The target was a polyketide cyclase from an unclassified Rhizobacter.

Target sequence: MLQDVRIVTTSIAVPWQVVYEFARQPSLLPQWASGLAAGIVEEDGRWFGDSPMGRVQIEMAPDNPYGVLDHDVTLPDGTVFSNPMRAVANGDGCELSFTVFRADGVDSAQFEKDCAHVAGDLQALKRLMESRAHR

Starting minibinder sequence: MEELIREYRRRFDEAKDDGFGPLSSPVEVFFNRLLEEARRADREGSSEELRKALRDIEEFIERVARAR

Predicted starting complex, target first:
């Protein structure tokens, strides 16, 4: 059975390779993902953050030449949320996408709000990338 | 009960605002689970369980507000 889905995108005026290299580093998530502002720590090659739900693990896709920024979030109870995320070329810049699936039990209004929050995340990353490029 | 849940949703939406990165969807799902626990406790008439469920919702909203 298929889930409802939204692909949230933003265009960033920075080469896609630069966006990819920044966004794939878990240690840099606190700079644009406000829910992780308390920080991200590395333990034995694995990355963890304190969250309102407890301590979560964040696992990035391996380094790759295709702009794949897919990552998994694992909650303390073992529940896994997968976030497909991609950076591709858009002219001299980047088109960044984040795929949001509607989880079981989430109604349409909640799903729309979740997509809006993801859009805010992508705008924060866009602003950060573009401001760094002007320095 | 449903009036109270609507108020908790309003407060949660305000507390979450934006910018949760990879945690955006997990936080939504976790909050929805807490609301369902309150609905269940209310349906079953358990005052003790309902009081706990409402406290858990309150505390979660506060943690979300502090995390953003």
């Amino acid at each position: 059975m298929l889930q409802d889905v939204r692909i949230v995108t933003t265009s960033i005026a920075v080469p896609w390779q630069v966006v990819y290299e920044f966004a794939r580093q878990p240690s840099l998530l606190p700079q644009w993902a406000s829910g992780l502002a308390a920080g991200i720590v590395e333990e034995d090659g694995r990355w963890f953050g304190d969250s309102p739900m407890g301590r979560v693990q964040i696992e990035m896709a391996p380094d790759n030449p295709y702009g794949v920024l897919d990552h998994d979030v694992t909650l303390p109870d073992g529940t896994v949320f997968s976030n497909p995320m991609r950076a591709v070329a858009n002219g001299d810049g980047c088109e960044l996408s984040f795929t949001v699936f509607r989880a079981d039990g989430v109604d349409s209004a909640q799903f729309e709000k979740d997509c809006a929050h993801v859009a805010g995340d992508l705008q924060a990353l866009k602003r950060l990338m573009e401001s760094r490029a002007h320095r | 009960m449903e009036e109270l849940i609507r108020e908790y949703r309003r407060r949660f939406d305000e507390a979450k605002d934006d910018g949760f990165g990879p945690l955006s969807s997990p936080v939504e799902v976790f909050f929805n689970r807490l609301l369902e626990e309150a609905r269940r406790a209310d349906r079953e008439g358990s005052s003790e369980e309902l009081r706990k469920a409402l406290r858990d919702i309150e505390e979660f909203i506060e943690r979300v507000a502090r995390a953003r």

All structures here are models, and the effects on binding are estimates that have not been tested experimentally.

The first trial made D17G, in the binder loop after helix 1, and the predicted effect was about neutral. The backbone of D17 had hydrogen-bonded to target H117, whereas glycine made no lasting contact, and binder G19 lost backbone bonds too. A new contact between binder E28 and target V106 may have compensated. The starting design remained the parent.

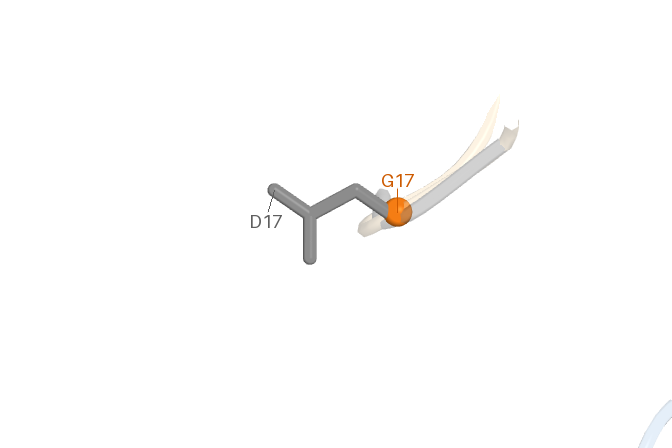
D17G is shown with the old binder overlaid on the new pose, old side chain gray and new residue orange; target residues, blue in close-ups, are too distant to appear. The close-ups each come from a single predicted structure, whose polar contacts are dashed; only those that persist from model to model count as bonds in the text.

D18E, at the next loop position, was predicted to strengthen binding. Aspartate had touched target G120 and made a backbone hydrogen bond to target S34. Glutamate, with the same charge and a longer reach, kept only the G120 contact, so the contacts do not explain the gain. This design became the parent.

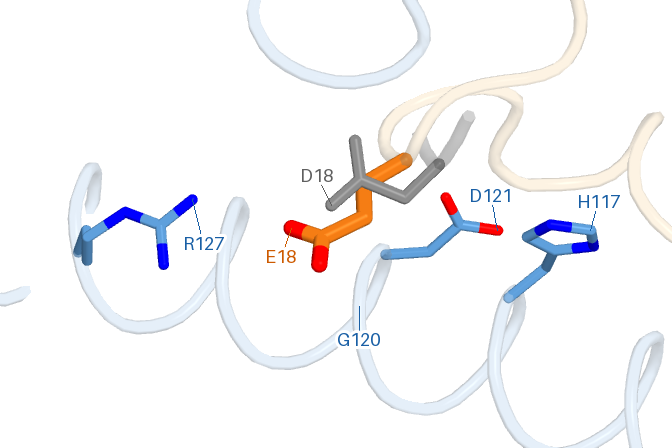
D18E is shown near target H117, G120, D121 and R127.

Combining E18W in the loop, S24L and P26D in helix 2, and R63M in helix 3 ranked far worse. The complex could not be modeled reliably. In the parent, S24 hydrogen-bonded to target D114, which a leucine side chain cannot do, and P26 lay against target M53, V73 and F81, an unfriendly setting for a charge. Either change could have contributed, as could the other two.

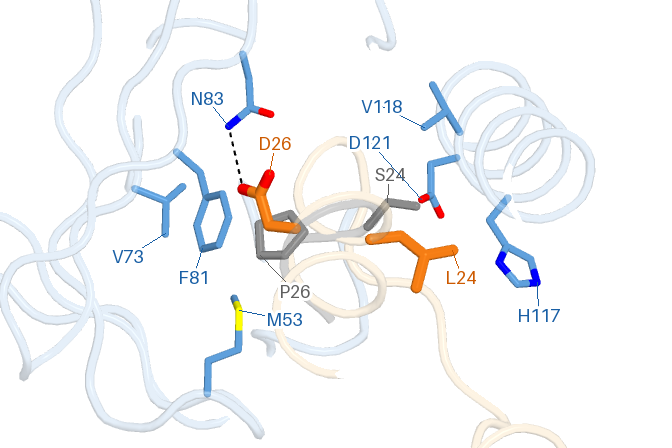
P26D and S24L are shown with target M53, V73, F81, N83, H117, V118 and D121.

The predicted effect of V27L, in helix 2, was negative. Valine had touched target M53, and the larger leucine reached P52 as well. However, binder G19 lost its hydrogen bonds to target S34, and binder E18 left G120. The extra nonpolar contact may have come at the expense of the loop's fit.

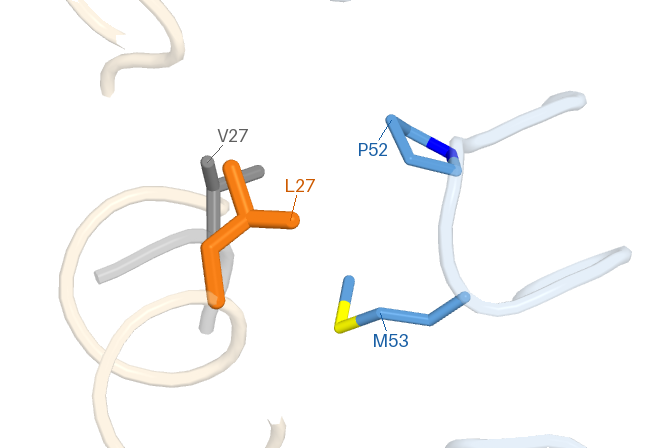
V27L is shown beside target P52 and M53.

The next trial combined R9Q in helix 1, L23I and R33E in helix 2, and R68M at the C-terminus, and it was predicted to weaken binding. Q9 hydrogen-bonded to target Q110, I23 kept leucine's nonpolar neighbors, and residue 68 still only grazed target S34. Reversing the charge at 33 removed the salt bridge to target D77, a plausible cost, although binder K16 also lost its bridge to D114.

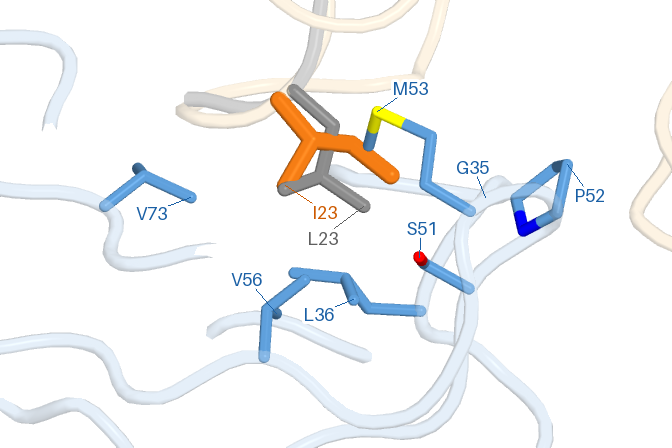
L23I is shown among target residues including L36, M53 and V73.

G21W, in the loop, ranked far worse than the parent. Glycine had offered a backbone hydrogen bond to target D121. Tryptophan kept it and reached a largely hydrophobic group including target W32, H71, M85 and F98, but binder P22 lost its contacts with L29 and H71. The bulky ring probably displaced its neighbor, and the loop may also need glycine's freedom to turn tightly.

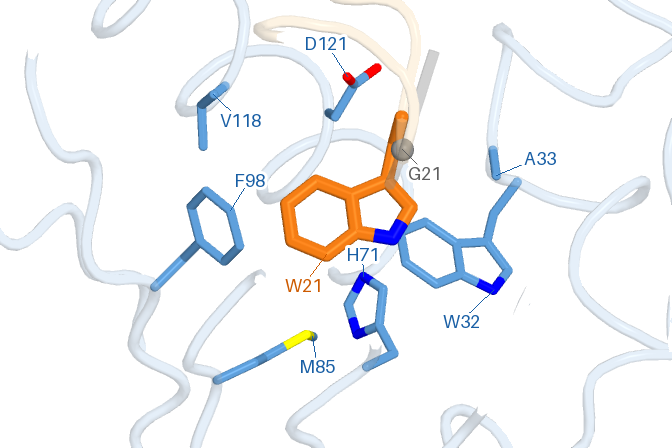
G21W is shown among target residues including W32, H71, M85 and F98.

For P26F, in helix 2, the predicted effect was strongly negative. Phenylalanine met the same target residues as proline, M53, V73 and F81, but the binder shifted, and its R9 and K16 lost close contact with target Q110 and H117. This patch appeared to suit a compact nonpolar residue, with little room for an aromatic ring.

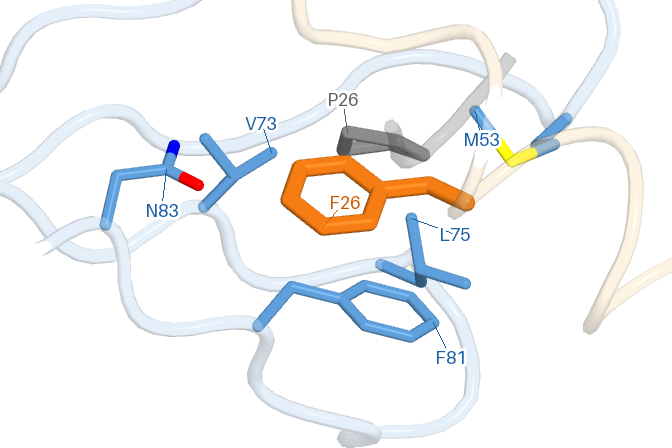
P26F is shown with target M53, V73, L75, F81 and N83.

Together, E18Q and G19D in the loop, F60Y in helix 3 and the terminal R68Y were predicted to weaken binding greatly. Y60 preserved the contacts with target P52 and M53, and Y68 gained a hydrogen bond to G35, while Q18 only brushed H117. G19 had bonded to target D121 through its backbone, but aspartate put a negative charge beside that acid. Repulsion is a likely contributor, though it was not tested alone.

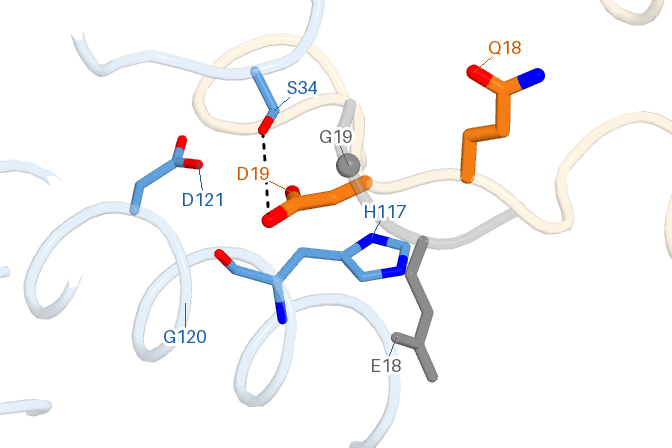
G19D and E18Q are shown near target S34, H117, G120 and D121, with the old binder overlaid on the new pose.

On its own, R68E ranked worse. The terminal arginine had only skimmed target S34, and glutamate made no persistent contact. Binder R9, E18 and G19 lost contacts elsewhere, but nothing at position 68 itself clearly accounts for the result.

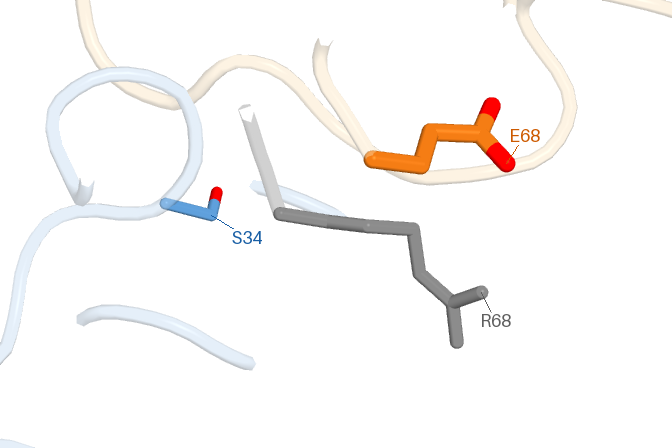
R68E is shown near target S34.

A trial of F20M in the loop, V29A and F30P in helix 2, and R63Q in helix 3 had a strongly negative predicted effect. No dependable binding arrangement emerged. The original residues had touched target G35, F81, M53 and P52, respectively, so much of the interface changed at once. Proline within a helix also lacks the amide hydrogen needed for regular backbone bonding and may have distorted it.

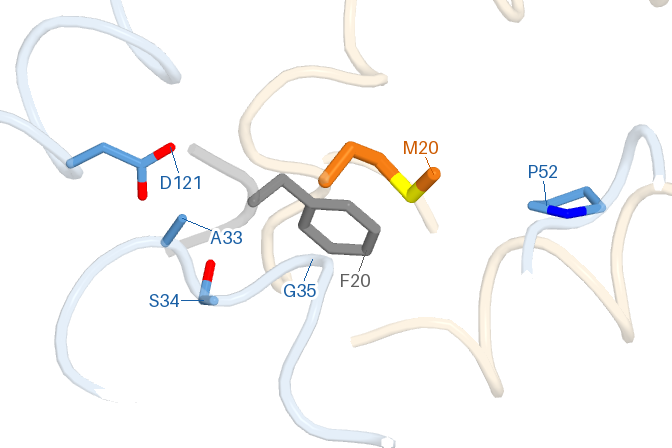
F20M is shown with target A33, S34, G35, P52 and D121.

The loop mutations E18R, G19D and F20W, joined by R33D in helix 2, ranked far worse. W20 touched target G35 and P52, while R18 made only glancing contacts. D19 again sat close to target D121, and D33 lost the salt bridge to target D77. Both acids were plausible liabilities, but their effects could not be separated from the rest.

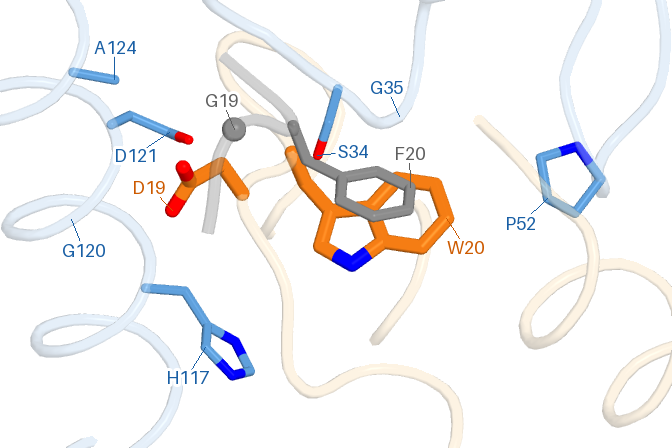
G19D and F20W are shown with target residues including S34, G35, P52 and D121.

V29A alone, in helix 2, was predicted to weaken binding. Alanine still touched target F81, but with two fewer carbons it presumably covered the ring less well. Nearby, binder N32 lost a hydrogen bond to target Q110.

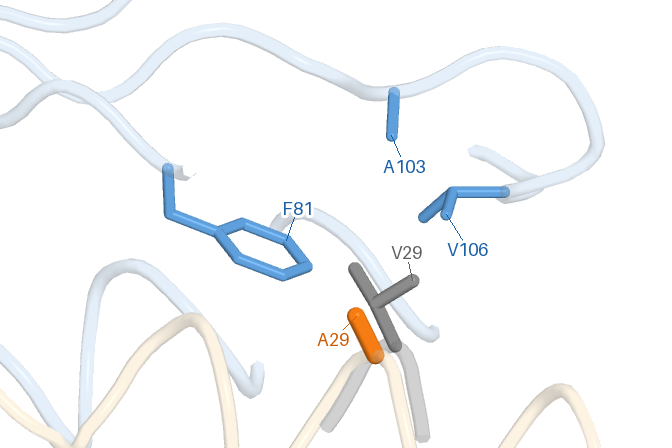
V29A is shown with target F81, A103 and V106.

R63K, in helix 3, also had a negative predicted effect. Arginine had both rested against target P52 and hydrogen-bonded to its backbone, and lysine kept only the packing. Since both are positive, the reach and bonding geometry of arginine's guanidinium group probably mattered more than charge alone.

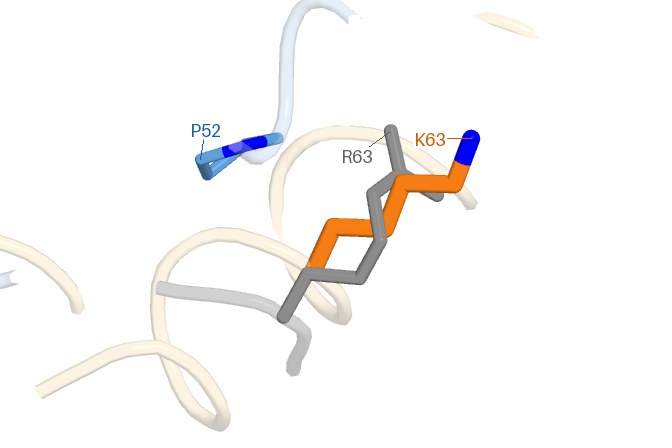
R63K is shown beside target P52.

With F20H in the loop, the design ranked far worse. Histidine still lay against target G35, but its backbone bonded to S34 instead of D121, and binder G19 also lost its bond to D121. The smaller, more polar ring may have held the loop in place less effectively than phenylalanine.

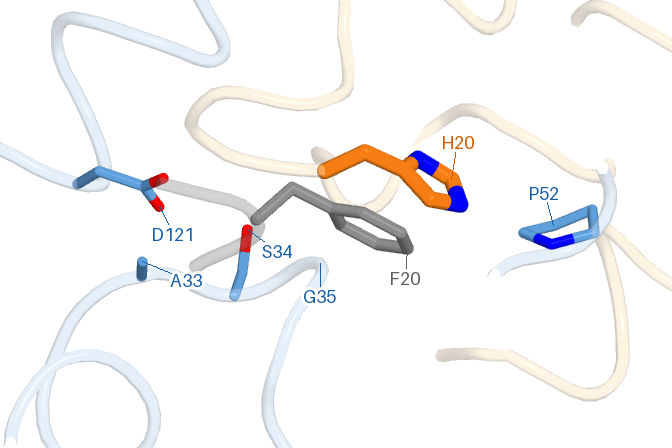
F20H is shown with target A33, S34, G35, P52 and D121.

Another trial combined K16R in helix 1, F20I in the loop, L23F in helix 2 and R63F in helix 3, and binding was predicted to weaken sharply. R16 retained the salt bridge to target D114. I20 lost G35 and D121, F23 gave up M53 while reaching A37 and I58, and F63 lacked the hydrogen bond to P52. The new nonpolar contacts apparently did not repay these losses, though no single mutation could be blamed.

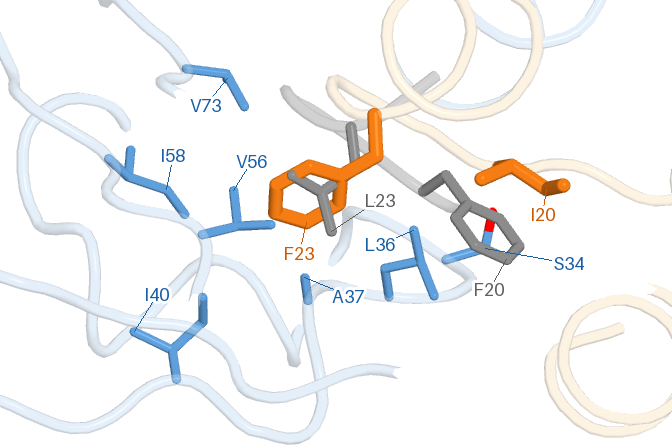
L23F and F20I are shown with target residues including S34, L36, A37, I58 and V73.

The predicted effect of E28Y, in helix 2, was positive. Glutamate had held a negative charge close to target D114, whereas neutral tyrosine lay against both D114 and Q110. Binder R9 gained a salt bridge to target D107, although binder K16 lost its bridge to D114. Relief of charge repulsion is a reasonable explanation, and this design became the parent.

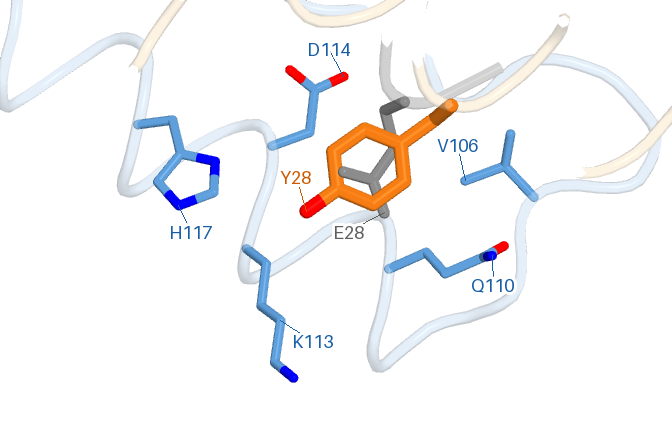
E28Y is shown with target V106, Q110, K113, D114 and H117.

P22M, at the end of the loop, ranked worse than this new parent. Methionine kept proline's contacts with target L29, H71 and N83 and added I58, V73 and F98. However, binder F20 lost its backbone bond to D121, and binder L23 left M53. In these surroundings, the longer side chain may have unsettled its neighbors.

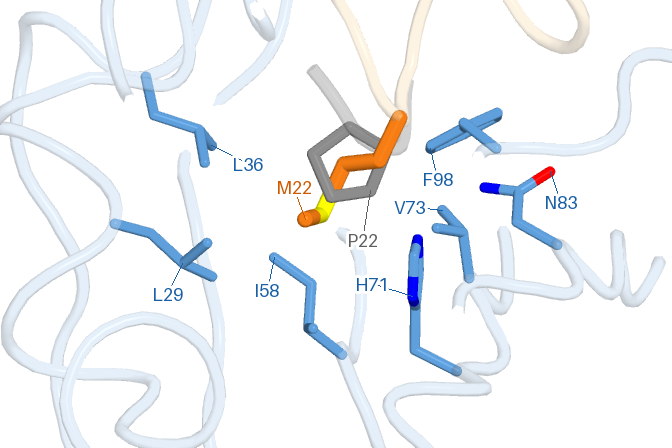
P22M is shown among target residues including L29, I58, H71, V73 and F98.

Combining P22M with S25T, V27L and Y28T in helix 2 was predicted to strengthen binding. M22 now lay against target W32, H71 and F98, with a backbone bond to D121. T25 kept serine's hydrogen bond to D114 and added contact with F81, while L27 spanned P52 and M53. T28 touched V106 and Q110 and hydrogen-bonded to D114, and the K16 salt bridge returned. Threonine, with both a hydroxyl and a methyl group, plausibly suited this boundary between acidic and nonpolar surfaces. P22M and V27L had each ranked worse alone, so their effects may depend on context, but no individual mutation could be credited. All four were kept.

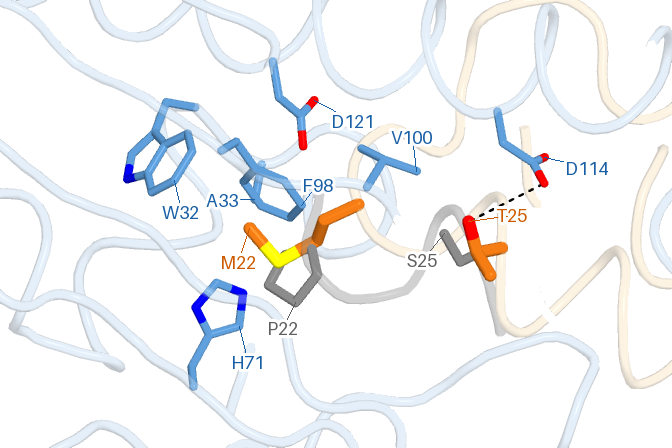
P22M and S25T are shown with target residues including W32, H71, F98, D114 and D121.

This design was the best overall and ranked far better than the start, with a confidently modeled interface. It carried D18E, P22M, S25T, V27L and E28T.

Final sequence: MEELIREYRRRFDEAKDEGFGMLSTPLTVFFNRLLEEARRADREGSSEELRKALRDIEEFIERVARAR

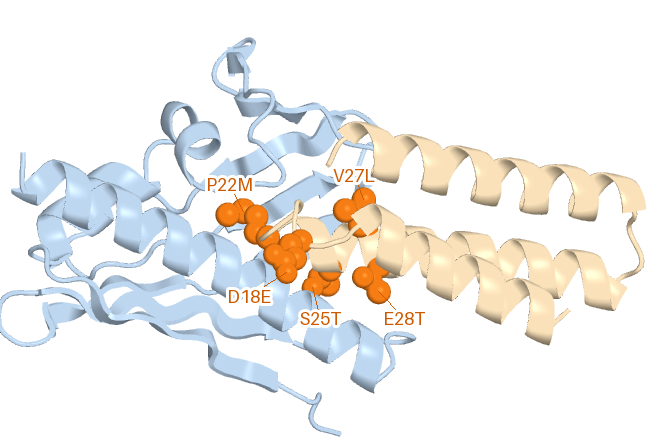
The final complex is shown with the target pale blue, the binder pale orange and the side chains changed from the start as orange spheres.

For this target, the predictions favor a nonpolar core supplied by helix 2 and the loop before it. Binder M22 reached target W32, H71 and F98, and L23 met L36 and V73. Compact P26 and V29 covered F81, while L27, F30 and F60 gathered around the P52–M53 region. In the loop, the models favor glutamate at 18, phenylalanine at 20 and glycine at 19 and 21.

Around that core, they favor neutral hydroxyl side chains at binder positions 24, 25 and 28 facing target D114, positive residues at 9, 16 and 33 opposite D107, D114 and D77, and arginine at 63 to bond with the P52 backbone. They disfavor acids beside D114, D121 or D77, large rings at 21 or 26, and trimming V29, although the evidence against acids near D121 and D77 came only from combined mutations. Added contacts were often not enough when neighboring residues lost theirs.